Designing a helical minibinder against a DUF7700 domain

The site on this DUF7700 domain-containing protein from Actinomycetota poses a problem of mixed chemistry. Leucine and tyrosine side chains lie among acidic and basic groups and exposed backbone, so a binder has to cover nonpolar surface without stranding polar groups that would otherwise be in water. Every structure and outcome here is computed, with no measured affinity behind it.

Target sequence: MDDELEAYRLGRTYAVMPIPMDDSACRAVAAGPVTFLVEDRHLDDEAIVASAEAQGRREEIDEPSGVDDGGPSLHVVGTADGREHLRFDCFDQHPHYHYIRVERRENVVVRIDTHAEGDPRTWALDRVRRRLPEMLEHAGATGLADAVRASASEVAAAVDYVADLMAPPWPGGRPDR

Starting binder, 63 residues: MSFSDLSPEDKEALRRILGKMKMFFRQFLLWLYEKGDISAEDARFLMSVSEDFFDSLFEEVDR

The site comprises two stretches of the target, D2 to L10 and D113 to G118, each part helix and part loop. In the starting model, the binder's first helix spans both. Its R16 and K20 hydrogen-bond to the target backbone at T114 to A116, Q27 does so at Y8 and L10, and M23 lies between them. Binder R26, L30, Y33 and E34, with A43, R44 and M47 from the second helix, gather around the first stretch. Each variant is made from, and compared with, the parent sequence, meaning the best design up to that point.

Variant 1. With K20→T/E34→Y, the grip on the target is predicted to loosen. In the parent, these first-helix residues both form salt bridges, K20 with target E117 and E34 with target R9, and K20 also hydrogen-bonds to the backbone of A116. The variant cannot be placed reliably on the target, so its contacts are unknown. Both replacements are uncharged, and losing the ion pairs is a plausible cause.

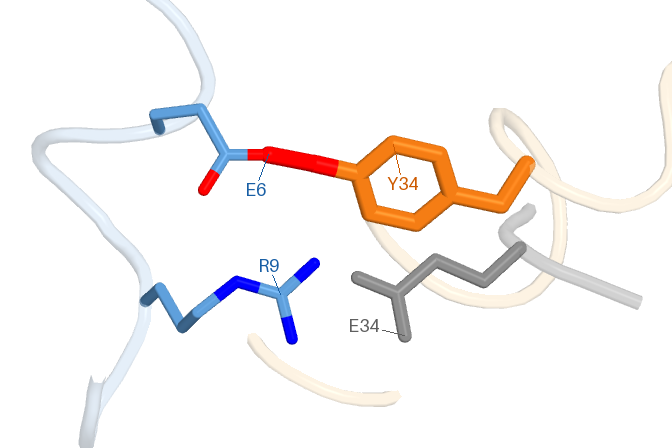
E34→Y near target E6 and R9, with the old side chain in gray, the new one in orange and target residues in blue. Only one of the repeated predictions is pictured each time, with dashes for its possible hydrogen bonds; the description keeps to bonds found in a majority of the models.

Variant 2. The mutations are R26→K/M47→F, and predicted affinity worsens. Binder R26 rests on target Y8 from the first helix, while M47 reaches L5 and Y8 from the second. No dependable model of the new complex emerges. A rigid phenyl ring may fit less easily than flexible methionine, although the lysine could also contribute.

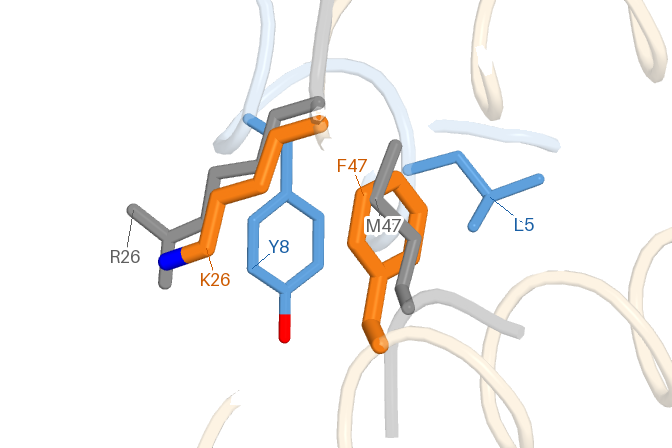
M47→F and R26→K beside target L5 and Y8.

Variant 3. By prediction, E34→D/R44→K may well bind more tightly than the parent. Both mutations keep their charge on a shorter side chain. Binder D34 still pairs with target R9, and K44 keeps the salt bridges to D2 and E4 and the packing on E4 and L5, now lying against D2 as well. Binder M47 loses touch with L5. Such similar contacts do not clearly explain the gain, but both mutations enter the parent sequence.

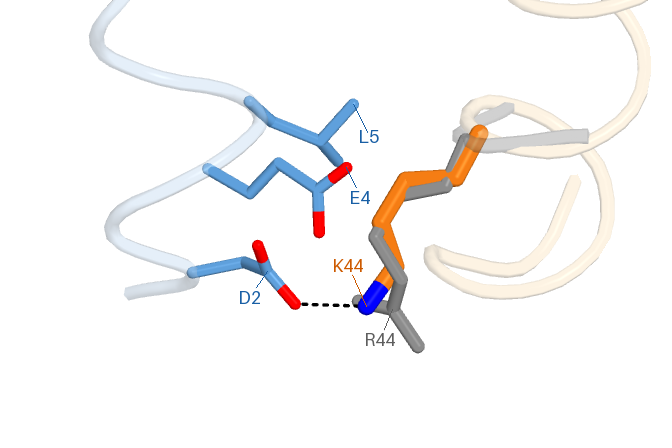
R44→K among target D2, E4 and L5.

Variant 4. The modelled grip of K20→M/L30→R loosens sharply. Methionine cannot reproduce the salt bridge or side-chain hydrogen bond of binder K20. L30 normally nestles against target L5, Y8 and R9, so arginine would bring a positive charge into a largely nonpolar contact, next to another arginine. These are inferences from the parent, since the variant's position is uncertain.

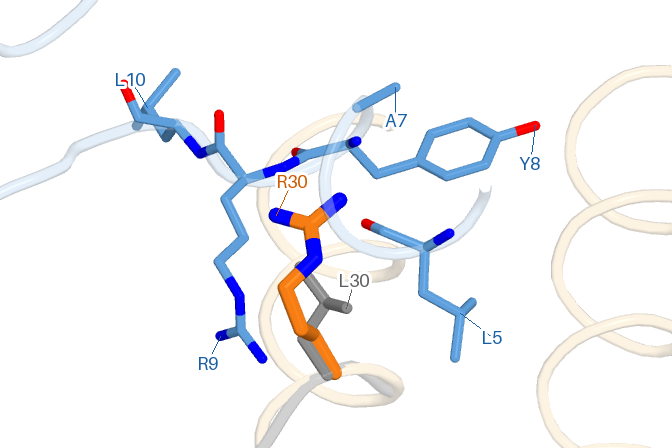
L30→R near target L5, Y8 and R9, with the variant laid onto the parent's pose.

Variant 5. For R16→K/K44→I, computed affinity is much worse. Binder R16 touches target G118 in this parent, and it also bonds to the backbone of T114 and H115 in the starting model. Lysine offers fewer hydrogen-bond donors, while isoleucine at 44 cannot pair with target D2 or E4. The variant has no trustworthy placement, and either loss could be responsible.

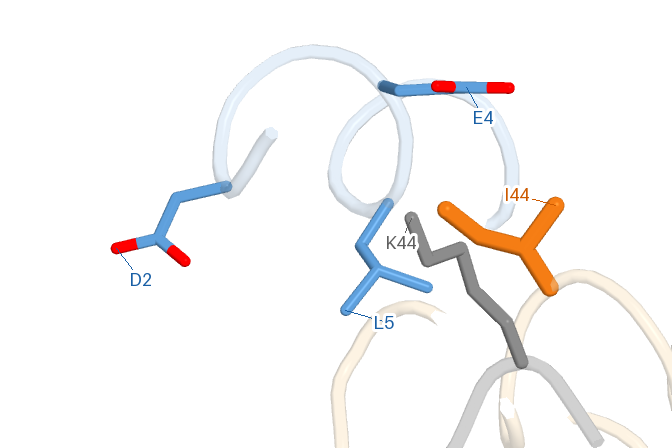
K44→I beside target D2, E4 and L5.

Variant 6. The D34→E/M47→F variant is expected to bind less tightly than the parent. It restores the original glutamate opposite target R9 and puts phenylalanine where methionine meets Y8. Again the complex is too uncertain to read. M47→F is shared with variant 2, which casts suspicion on the ring, though reversing part of variant 3 may also cost something.

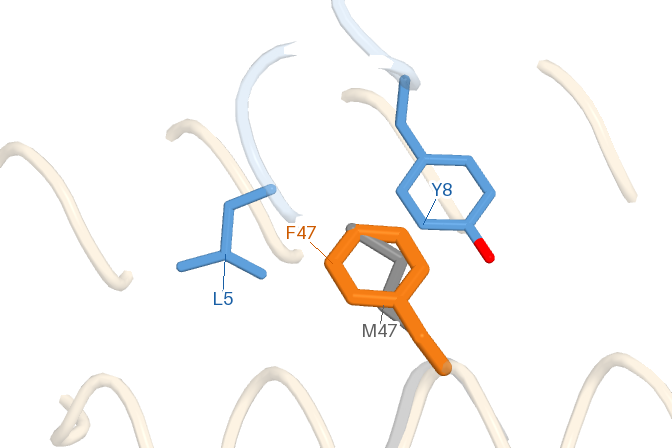
M47→F next to target L5 and Y8.

Variant 7. With R26→V/L30→M, the predicted grip neither tightens nor loosens appreciably. Binder V26 takes over the contact with target Y8, and M30 covers L5, Y8 and R9 as leucine does. Binder F58 also comes to rest on H115. Position 26 thus appears not to need a charge, and position 30 accepts another flexible nonpolar residue. The parent is retained.

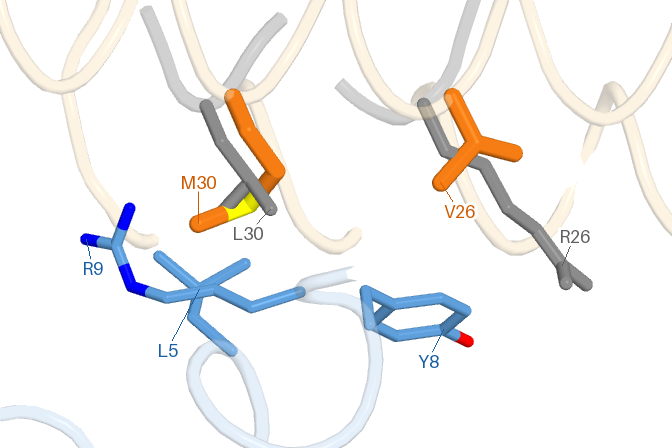
L30→M and R26→V around target L5, Y8 and R9.

Variant 8. The mutations are K20→M/R26→K, and modelled affinity falls. Binder K26 lies on target Y8 as arginine does. M20 still touches A116 but gives up both the backbone hydrogen bond and the salt bridge to E117. The visible losses are at position 20, suggesting that lysine's charged tip matters, although R26→K is not cleared by this comparison.

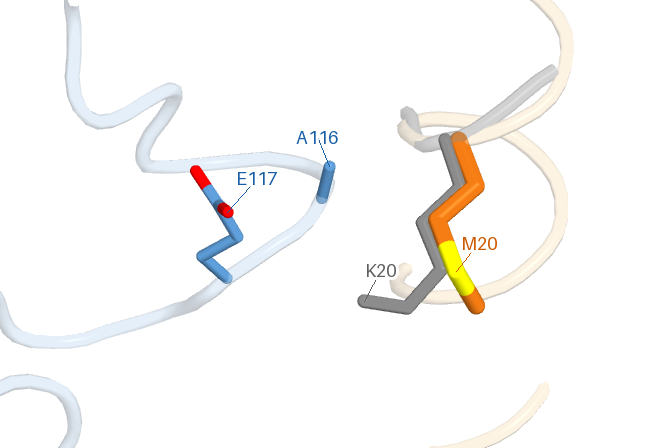
K20→M facing target A116 and E117.

Variant 9. In the prediction, R26→L/M47→L may well bind more tightly than the parent. Binder L47 keeps the packing on target Y8, which L26 only grazes. Elsewhere, binder E51 gains a hydrogen bond to Y8, Q27 meets R9 and F58 meets H115. The contacts of binder M23 with D113 and A40 with D2 disappear, as does the K44 salt bridge to E4. The benefit may come from a small resettling of the whole interface. Both leucines are carried forward.

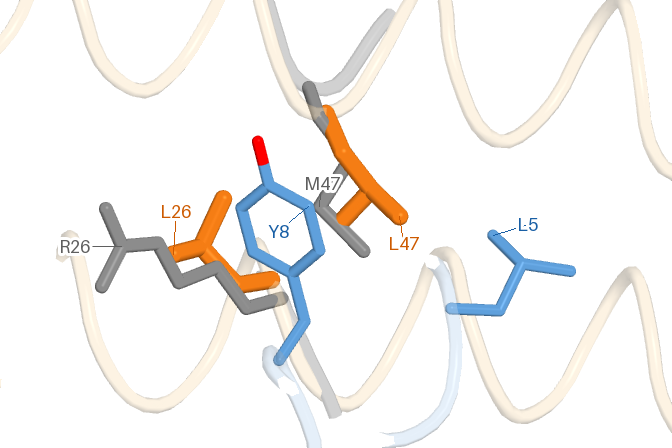
M47→L and R26→L near target L5 and Y8.

Variant 10. The computed grip of R16→S/G19→T is far looser. In this parent, binder R16 bonds to the backbone of target T114 and H115 and lies across E117 and G118, while G19, a helical turn along, just brushes H115 and A116. Serine is probably too short to make those bonds, and threonine adds bulk close to the target. No reliable complex is available to separate the effects.

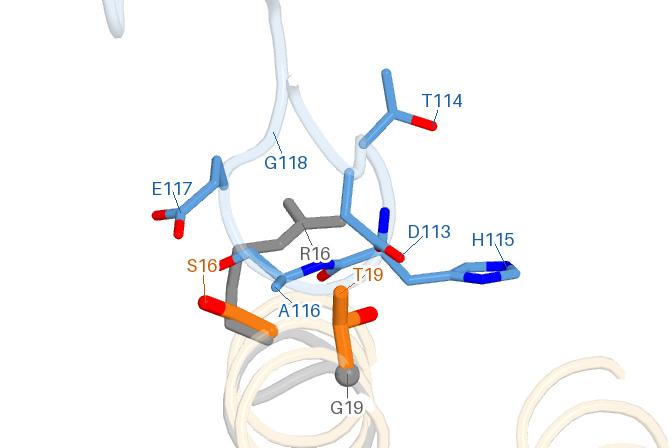
R16→S and G19→T along target D113 to G118, with the variant laid onto the parent's pose.

Variant 11. For R16→Q/A40→F, predicted affinity drops steeply. Binder Q16 makes only glancing contact with target H115 and A116, and arginine's backbone bonds are gone. On the second helix, F40 packs against L5, which alanine hardly reaches, but binder L30 and K44 both lose that residue, and K44 trades its D2 salt bridge for one with E4. The ring may be displacing useful neighbors while the other end of the interface loses an anchor.

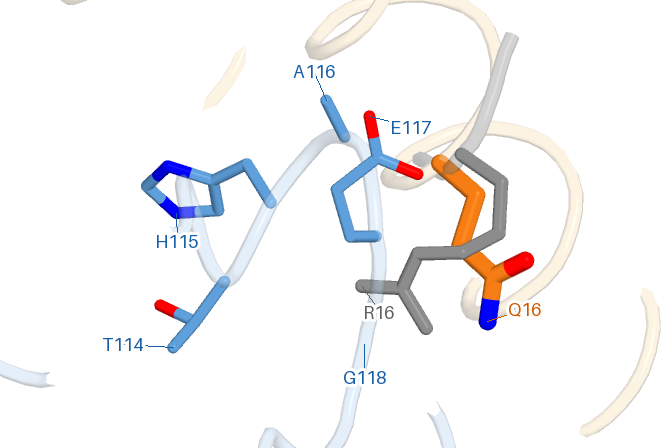
R16→Q opposite target T114 to G118.

Variant 12. The R16→Y/F58→Y variant is expected to bind far less tightly than the parent. Tyrosine at 16 replaces the guanidinium that bonds to the target backbone, and at 58 it adds a hydroxyl to the ring resting on target H115. The new contacts cannot be established. Four different replacements of R16 now accompany large predicted losses, which implicates that position even though each comes with a second mutation.

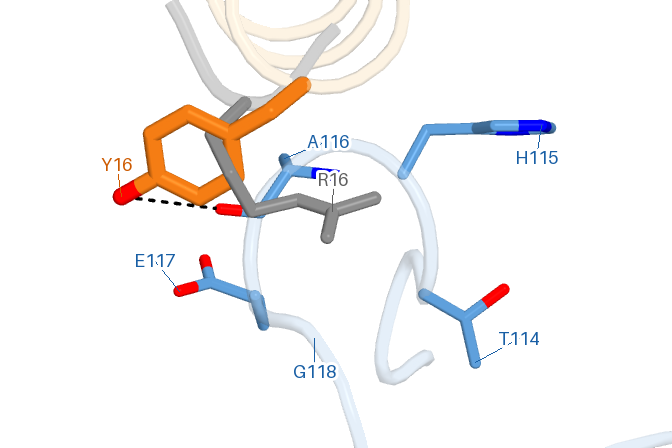
R16→Y opposite target T114 to G118.

Variant 13. With D34→W/K44→H, the modelled grip loosens greatly. Binder W34 finds no lasting partner, so the salt bridge with target R9 is lost. H44 packs on D2, E4 and L5, but offers D2 a hydrogen bond in place of a salt bridge. Binder L26 settles onto Y8, while Q27 loses its packing on R9. The extra packing seems a poor exchange for two ion pairs.

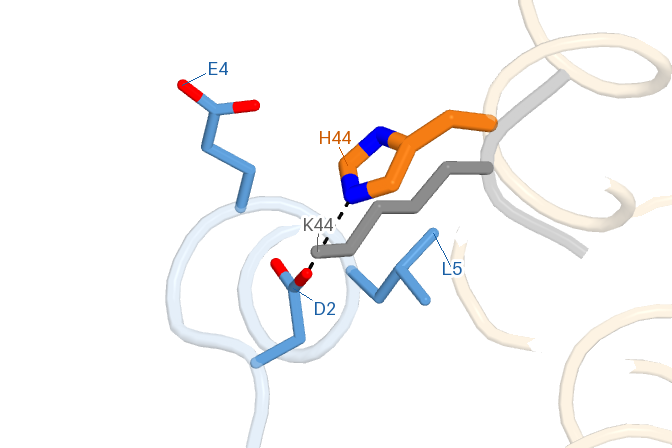
K44→H among target D2, E4 and L5.

Variant 14. The mutations are K20→Y/D34→E, and computed affinity worsens greatly. Binder E34 keeps the salt bridge to target R9 and also touches M1. Y20 packs on A116 and E117 and hydrogen-bonds to E117, but lacks lysine's salt bridge and backbone bond. Neighboring binder R16 loses both its backbone bonds and its contact with G118, perhaps because the ring shifts this end of the helix. New contacts from binder R15 to H115 and M23 to D113 apparently do not compensate.

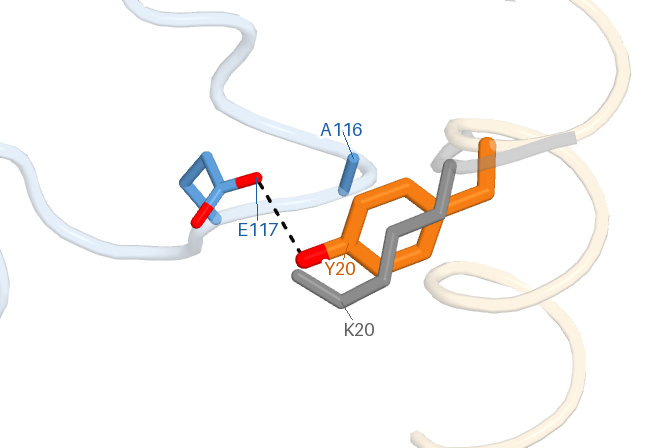
K20→Y facing target A116 and E117.

Variant 15. By prediction, M23→V/D55→M may well bind more tightly than the parent. Binder V23 stays on target L10 and exchanges A116 for D113. On the second helix, M55 packs against H115, where aspartate has no stable contact. Binder K22 gains a salt bridge to D113 and a hydrogen bond to H115, while the bond from binder E51 to Y8 is lost. Fuller engagement of D113 and H115 plausibly explains the gain, and both mutations join the parent sequence.

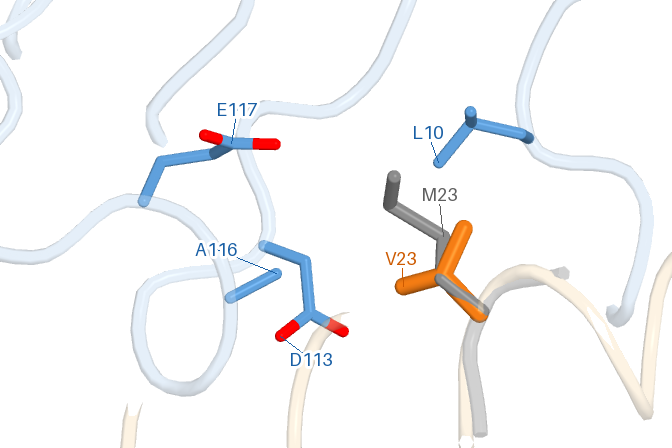
M23→V near target L10, D113 and A116.

Variant 16. The predicted grip of G19→R/Y33→V loosens markedly. Arginine at 19 puts a long side chain where glycine skims target H115 and A116, and valine at 33 removes the ring that covers L5. Crowding at one end and lost packing at the other are both plausible, but the variant's placement is too doubtful to decide.

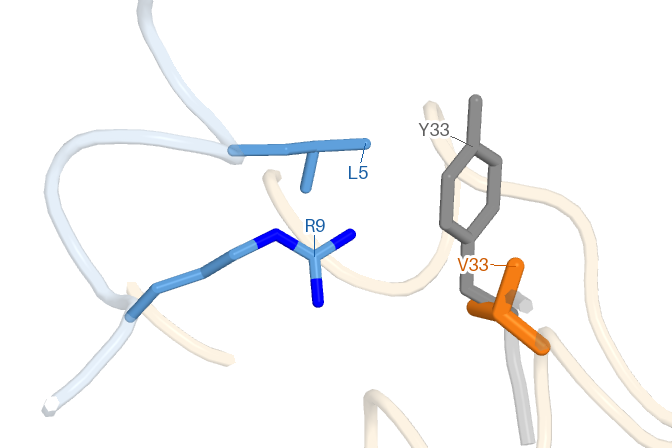
Y33→V near target L5 and R9, with the variant laid onto the parent's pose.

Variant 17. For K22→R/R63→Q, modelled affinity is roughly maintained. Binder R22 preserves the salt bridge to target D113 but not the hydrogen bond to H115, suggesting that the charge is the more useful feature. Position 63, at the binder's tail, makes no lasting contact in either form. Neither mutation is kept.

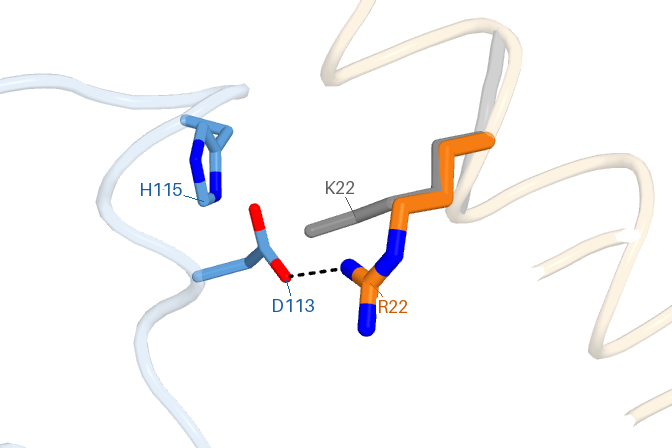
K22→R beside target D113 and H115.

Variant 18. The D5→G/E51→N variant is expected to bind about as tightly as the parent. Binder position 5 sits in a loop and has no stable target contact before or after. On the second helix, N51 packs against target Y8, which glutamate only brushes. This added contact brings no evident benefit, and the parent stays.

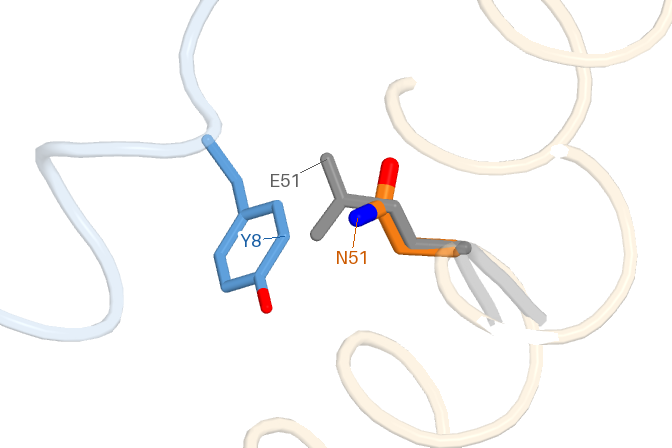
E51→N beside target Y8.

Variant 19. With S50→A/E51→N, the computed grip is essentially unchanged. Neither serine nor alanine at binder position 50 engages the target steadily. N51 again lies on target Y8, and binder K44 adds packing on D2. Two similar results with different partners suggest that E51→N is close to neutral. These mutations are not adopted.

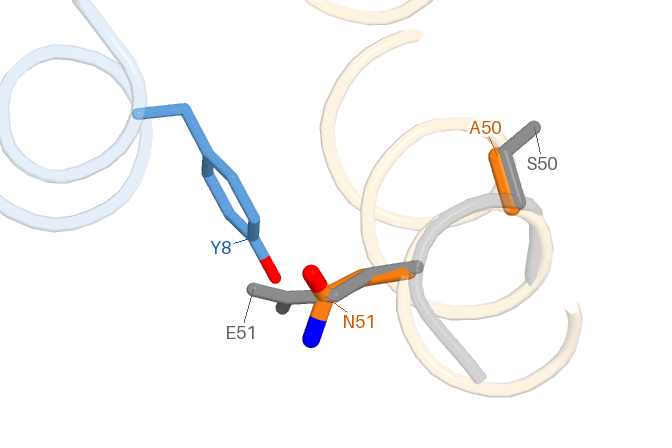
E51→N and S50→A near target Y8.

The best design overall is variant 15, which carries M23→V/R26→L/E34→D/R44→K/M47→L/D55→M relative to the start. It is predicted to bind far better than the starting binder, and its interface is modelled with confidence.

Final binder: MSFSDLSPEDKEALRRILGKMKVFFLQFLLWLYDKGDISAEDAKFLLSVSEDFFMSLFEEVDR

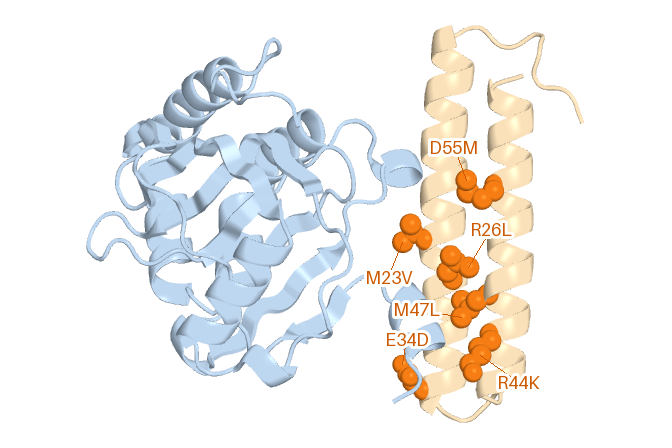
The whole final complex, with the target in pale blue, the binder in pale orange and side chains that differ from the start as orange spheres.

The predictions favor a binder with polar anchors at both ends of the site and moderately sized nonpolar residues between them, although paired mutations leave individual contributions uncertain. At target D113 to G118, they favor arginine at binder position 16 for the backbone of T114 and H115, lysine at 20 for A116 and E117, and either basic residue at 22 for D113. Binder M55 and F58 cover H115, and V23 bridges D113 and L10.

Along target D2 to L10, the favored arrangement has an acid at binder 34 for R9 and a base at 44 for D2, best represented by aspartate and lysine. Leucine or methionine suits 30, aliphatic residues suit 26, and leucine suits 47. Binder Y33 covers L5, while Q27, never mutated here, bonds to the backbone of Y8 and L10. The predictions argue against replacing R16 or K20 and against removing the charges at 34 and 44. More tentatively, they disfavor enlarging G19, shrinking Y33, placing arginine at 30 or lysine at 26, and adding aromatic rings at 40 or 47.